# Fitting a minibinder to a carboxymuconolactone decarboxylase family protein

How can a binder cover a greasy helical surface while accommodating the charged side chains around it? That is the problem posed by this site on a carboxymuconolactone decarboxylase family protein from Actinomycetes.

Target: MTLPTQSTIVELDPVFAEMAAASFRLAGEGPDLTPRERILLSLVADVCEQVLGMPYELHVRAALDQGIDADDLRELLRFISYDSGYPAALAALVRLAEIEREHGLPGPTGKGHEVNADGTGSPLPAAMRAQARP

Starting binder, 82 residues in three helices: MSRREERRLERQLRRLAEDARRRIRRARRESRDGGDVSTDIAVAVNTFRFMRRARRLLRRNGVDDPDLIREIIRILLRFVFR

Predicted structure:
């Protein structure tokens, strides 16, 4: 089973698919945004607006196609938790795990980032705290 | 909207854009290599935060047309990413 694609929307309604594709391009069309930044921006919007259905799944698929792996997606959600609120990020994490299982996608490996098993954020690095004192 | 109100709104939008620009530039300066996903994440989050705040500010000041809001934000994003 594969994640939904643009063709999935075409089967529902081809006019709506054209609208979605145009909206996706406009949402990602900032001067100097990289393709990965554009996909990540779409995911941030999904999480902050709690749109965790088909649009979120489509954006997860696009992220994987751009080389953004499961560890990267968890780093994104941790960043959103700190910036925009824990409950929304947690809901998106739960939904991400469901998507990964439903579609047989590889899960996180922990490589490159700390992964909190209980969903809490990482503490500030000691070096940052030491920097704040003369 | 009065001319005074327009000038105040413009100043507030400029301050939001300048803050976003500083945060994005800092994130990009601290990048170790061109494939650093952590930098891309920081840029995306700060871009969204700016867009959300700018949209709210426009709506609070009586700018409700979604097409007009989108075009104003697109113009400001060009400044943010310069």
């Amino acid at each position: 089973m594969t994640l939904p694609t643009q063709s999935t929307i075409v089967e529902l309604d081809p006019v709506f698919a054209e609208m979605a594709a145009a909206s996706f391009r406009l949402a990602g069309e900032g001067p100097d945004l990289t393709p990965r930044e554009r996909i990540l921006l779409s995911l941030v919007a999904d999480v902050c607006e709690q749109v965790l259905g088909m649009p979120y799944e489509l954006h997860v698929r696009a992220a994987l196609d751009q080389g953004i792996d499961a560890d990267d997606l968890r780093e994104l959600l941790r960043f959103i938790s700190y910036d925009s609120g824990y409950p929304a990020a947690l809901a998106a994490l739960v939904r991400l795990a469901e998507i990964e299982r439903e579609h047989g996608l590889p899960g996180p490996t922990g490589k490159g980032h700390e992964v909190n098993a209980d969903g809490t954020g990482s503490p500030l690095p000691a070096a940052m705290r030491a920097q704040a004192r003369p | 909207m009065s001319r005074r109100e327009e000038r105040r709104l413009e100043r507030q939008l400029r301050r939001l854009a300048e803050d976003a620009r500083r945060r994005i530039r800092r994130a990009r300066r601290e990048s170790r290599d061109g494939g650093d996903v952590s930098t891309d994440i920081a840029v995306a989050v700060n871009t969204f935060r700016f867009m959300r705040r700018a949209r709210r500010l426009l709506r609070r000041n009586g700018v409700d047309d979604p097409d007009l809001i989108r075009e104003i934000i697109r113009i400001l994003l060009r400044f943010v990413f310069r």

All structures and effects here come from computational prediction, not measurement. Each step makes substitutions in the running best, initially the starting binder.

## Step 1: G35Y and D40R

Binder loop residue G35 hydrogen-bonds through its backbone to target R36. D40, in helix 2, forms a salt bridge with R36 but lies near target E37. How does the pair alter the interaction?

Result: The predicted interaction is greatly diminished, with no reliable placement of the binder. Arginine may repel R36, or tyrosine may strain the loop.

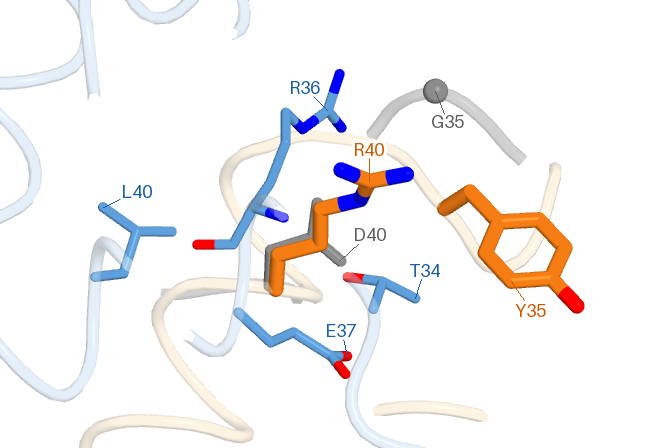
G35Y and D40R overlaid on the earlier pose near target T34, R36, E37 and L40, with old side chains gray, new ones orange and target residues blue. In every panel, a dashed line is a polar contact in that particular model; only those that persist from model to model count as bonds in the text.

## Step 2: D40P and F48L

In helix 2, D40 meets target R36 and E37, and F48 covers target L41, V44, A45 and C48. Do these substitutions weaken or strengthen binding?

Result: Predicted binding weakens sharply, and the pose is uncertain. Proline may distort the helix, while leucine offers less covering surface.

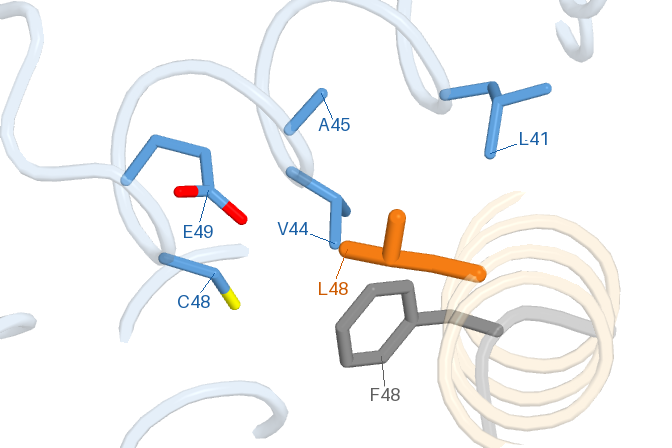
F48L beside target L41, V44, A45, C48 and E49.

## Step 3: I75A

I75, in helix 3, makes no lasting target contact. Is I75A an improvement or a regression?

Result: A predicted improvement, and it is carried forward. Alanine makes no lasting contact either, so the interface does not explain the gain.

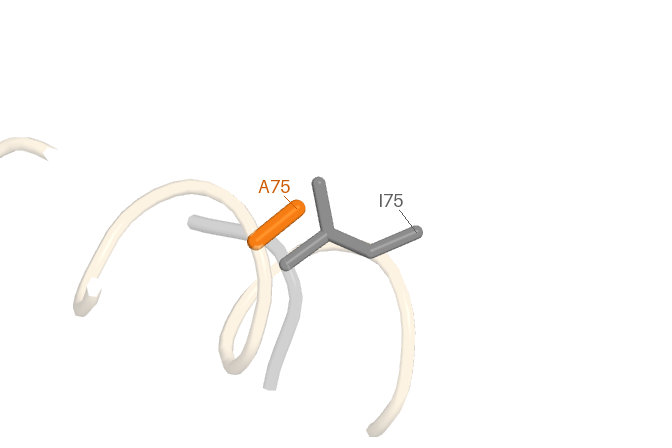
I75A, with no target residue close enough to draw.

## Step 4: I41L and A42L

In helix 2, I41 nestles against target L40, E75, L76 and F79, while A42 grazes target F79 and A127. Is the variant a worse binder?

Result: Yes, it is predicted to bind far worse. The binder shifts, its L41 trades target E75 and F79 for L124, and its L42 reaches target Q131. Both substitutions are nonpolar, so shape probably matters.

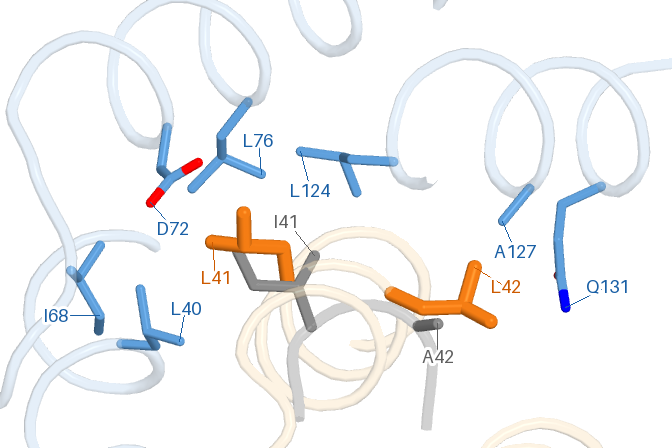
I41L and A42L among target L40, L76, L124 and Q131.

## Step 5: R28E

R28, in helix 1, forms a salt bridge with target E37. If R28E is introduced, does binding go down?

Result: Yes, predicted binding drops steeply. The pose changes and glutamate sits near E37, suggesting that repulsion has replaced attraction.

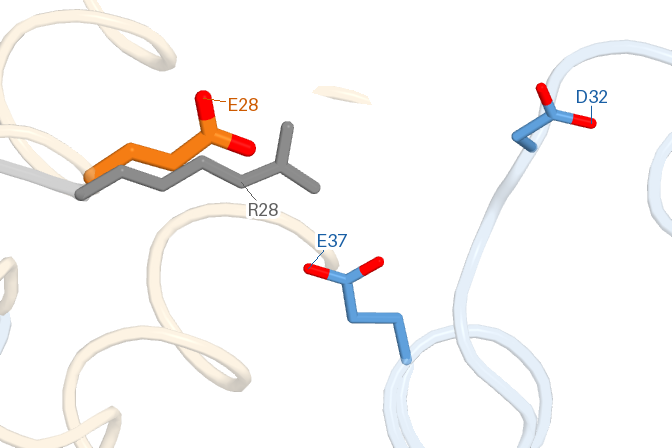
R28E near target D32 and E37.

## Step 6: I41M and A42I

I41 contacts target L40, E75, L76 and F79, and A42 only brushes the target. In which direction does this pair shift affinity?

Result: Predicted affinity rises, and both are kept. M41 retains those contacts and adds target D72 and M128, while I42 meets target F79, M128 and Q131. Flexible methionine and bulkier isoleucine may together fill the space better.

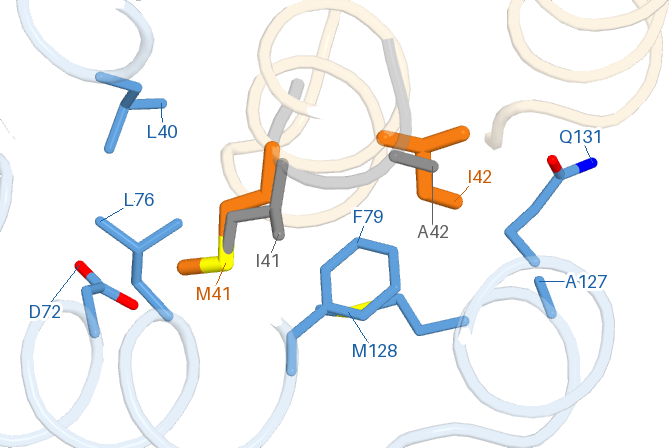
I41M and A42I among target L40, L76, F79, M128 and Q131.

## Step 7: R55Y and R74M

R55, in helix 2, has no consistent partner, and R74, in helix 3, skims target L26. How does the pair alter the interaction?

Result: The predicted interaction is diminished. Y55 finds target F16 and M74 grazes target E29, G30 and P31, but the binder moves and its R52 loses a hydrogen bond to the backbone of target D83. The new contacts apparently fail to compensate.

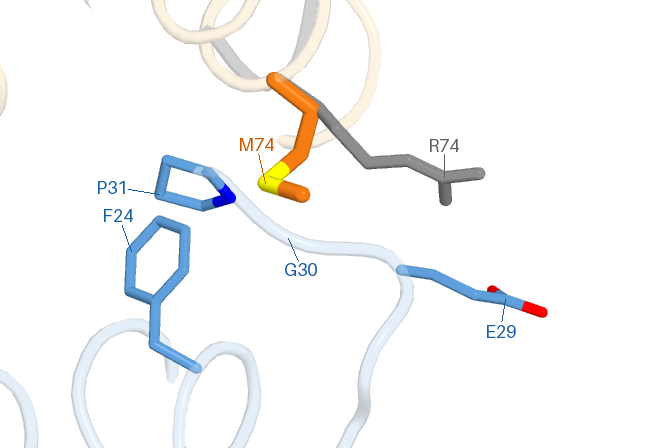
R74M near target F24, E29, G30 and P31, with the old binder overlaid on the new pose.

## Step 8: D40S and M41Y

D40 pairs with target R36, and M41 lies among target L40, D72, E75, L76, F79 and M128. Do these substitutions weaken or strengthen binding?

Result: Predicted binding weakens. Serine still touches target R36 and E37, without the salt bridge. Tyrosine gains target L124 but loses L40, D72 and E75, so its rigid ring may fit poorly.

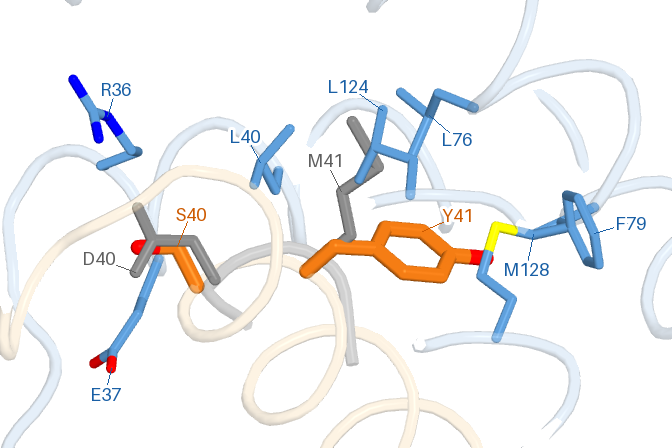
D40S and M41Y near target R36, E37, L76, F79 and M128.

## Step 9: V45I and F81H

V45, in helix 2, touches target F79, and F81, in helix 3, rests on target P31, D32 and L33. Is the variant an improvement or a regression?

Result: Neither; it is predicted to perform on par and is not kept. I45 adds target L76 and I80, but H81 loses P31, and binder M41 loses target F79 and M128. Gains and losses may cancel.

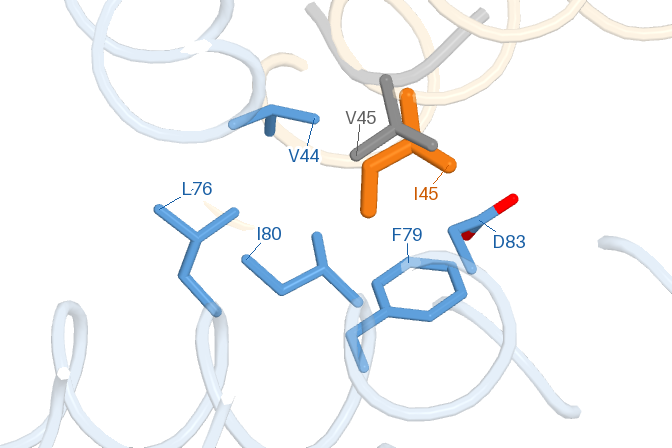
V45I near target L76, F79 and I80.

## Step 10: R28M and M41Q

R28 bonds to target E37 and the backbone of D32, while M41 occupies the patch around target L76. Is the variant a worse binder?

Result: Yes, far worse in prediction, with no dependable pose. Losing arginine's charge or putting an amide among greasy residues could each be responsible.

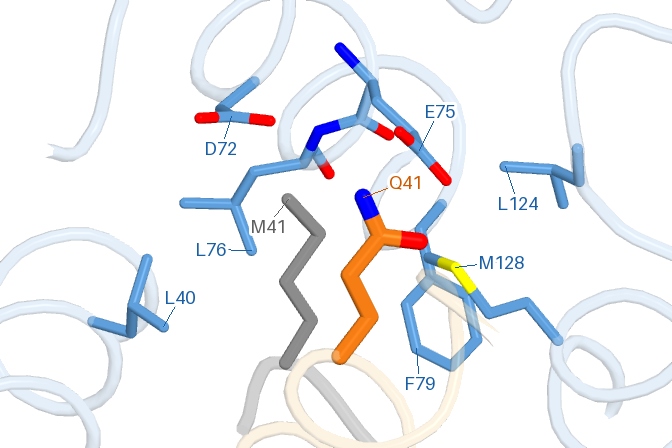
M41Q overlaid on the earlier pose near target L40, L76, F79 and M128.

## Step 11: V45K and F48E

V45 touches target F79, and F48 covers target L41, V44, A45 and C48. With both substitutions, does binding go down?

Result: Yes, predicted binding falls heavily, and the binder cannot be placed with confidence. Burying charges against nonpolar surface is probably costly.

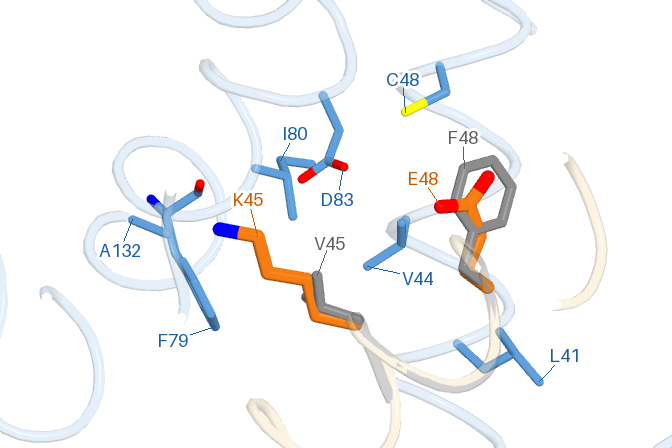
V45K and F48E overlaid on the earlier pose near target L41, V44, C48 and F79.

## Step 12: D40M

D40 sits against target R36 and E37, attracted by one and repelled by the other. Which way does D40M shift affinity?

Result: Predicted affinity falls sharply. M40 touches target R36 and I68, the binder shifts, and its M41 loses target L40 and M128. The salt bridge is gone, and the longer side chain may crowd this spot.

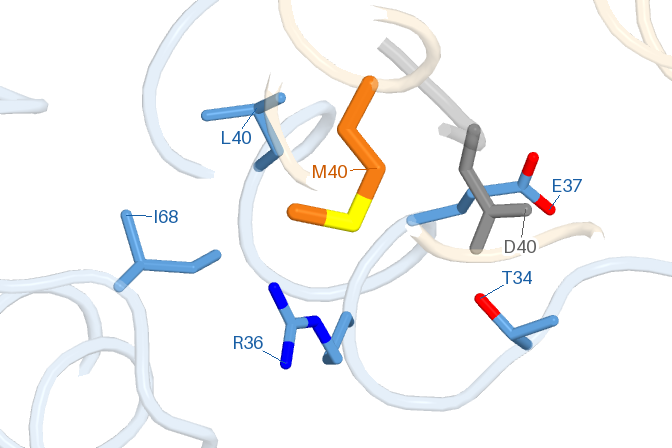
D40M near target R36, E37 and I68.

## Step 13: S38N and R49F

In helix 2, S38 touches target M128, and R49 forms a salt bridge with target D83 and hydrogen bonds to the backbone of Q131 and A132. How does the pair alter the interaction?

Result: The predicted interaction is diminished. N38 has no stable contact, and binder M41 and I42 lose target M128. F49 touches target C48 and D83, but a ring probably cannot make up for arginine's polar bonds.

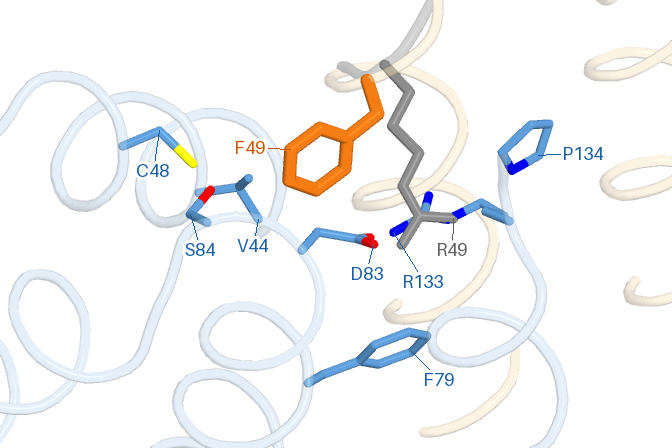
R49F near target C48, F79 and D83.

## Step 14: D40A and F48Y

D40 still pairs with target R36 beside E37, and F48 covers target L41, V44, A45 and C48. Do these substitutions weaken or strengthen binding?

Result: Predicted binding strengthens, and both are carried forward. Each new residue keeps the same neighbours, though the salt bridge disappears. Alanine may ease repulsion from E37 without crowding, while tyrosine preserves the aromatic cover; neither can be credited alone.

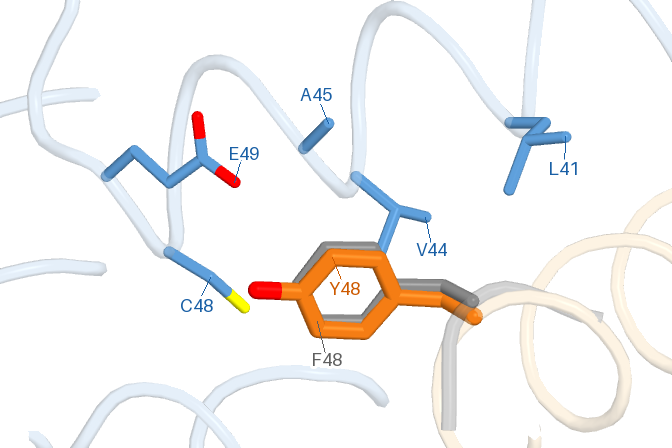
F48Y beside target L41, V44, A45 and C48.

## Step 15: M41P and I42W

M41 now contacts target D72, E75, L76 and M128, and I42 meets target A127 and Q131. Is the variant an improvement or a regression?

Result: A large predicted regression. P41 touches target L40, L76 and F79, but W42 only skims F79. The binder moves, and its G35 loses the bond to target R36. Proline may bend the helix, or tryptophan may be too bulky.

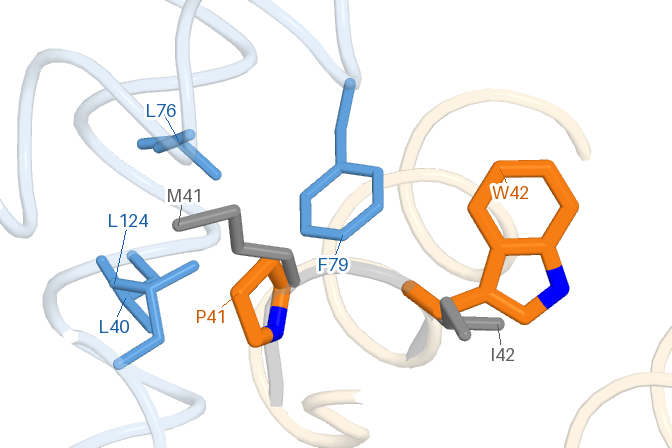
M41P and I42W near target L40, L76 and F79, with the old binder overlaid on the new pose.

## Step 16: V43H and R52E

In helix 2, V43 touches target E37, and R52 bonds to the side chain and backbone of target D83. Is the variant a worse binder?

Result: Yes, it is predicted to bind far worse. H43 hydrogen-bonds to E37, but E52 loses D83 and the binder repositions. Reversing the charge facing D83 is a plausible cause.

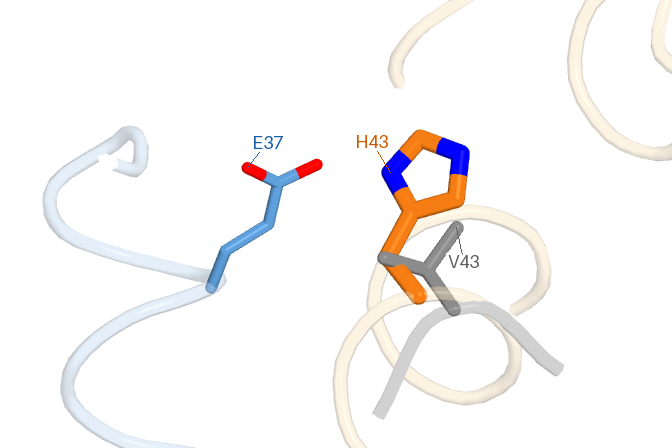
V43H beside target E37, with the old binder overlaid on the new pose.

## Step 17: T47I

T47, in helix 2, touches target L41. If T47I is introduced, does binding go down?

Result: Yes, predicted binding drops steeply. I47 still touches target L41, but the pose changes and binder A44 and Y48 lose that contact. The extra bulk may push its neighbours away.

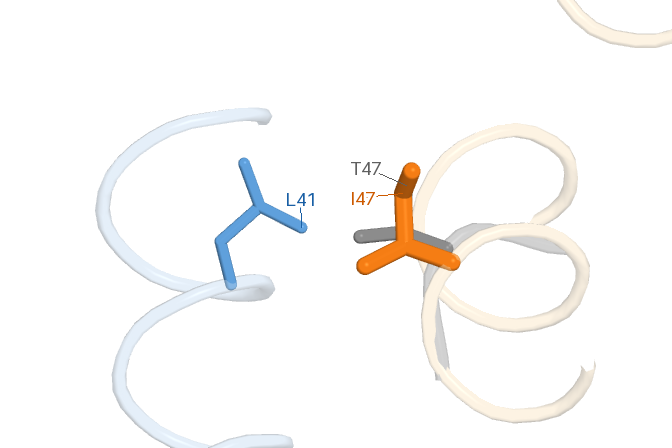
T47I beside target L41, with the old binder overlaid on the new pose.

## What this target wants

The overall best comes from step 14 and carries D40A, I41M, A42I, F48Y and I75A. It is predicted to bind far better than the start, with a confidently modelled interface.

Final binder: MSRREERRLERQLRRLAEDARRRIRRARRESRDGGDVSTAMIVAVNTYRFMRRARRLLRRNGVDDPDLIREIIRALLRFVFR

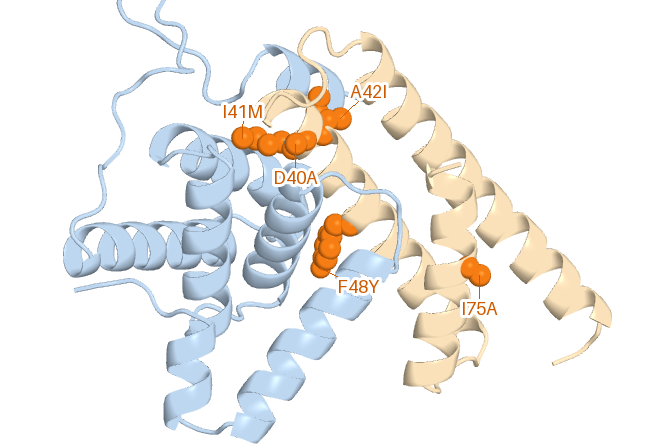
The final complex, with target pale blue, binder pale orange and side chains that differ from the start as orange spheres.

The predictions favor a closely fitted, largely nonpolar face on binder helix 2. It has methionine at 41 against target L76 and M128, isoleucine at 42 near target Q131, valine or perhaps isoleucine at 45 against target F79, and an aromatic ring at 48 over target L41, V44, A45 and C48. Small residues suit positions 40 and 47, with alanine and threonine preferred.

Around this face, they favor binder R28 opposite target E37, and binder R49 and R52 opposite target D83. Binder G35 bonds to target R36, and binder F81 covers the target's P31 loop. Alanine at binder position 75 helps without steady contact.

They disfavor acids facing target acids, charges on the greasy patch, proline in helix 2 and added bulk at binder positions 40 or 47, though several of these lessons rest on paired substitutions.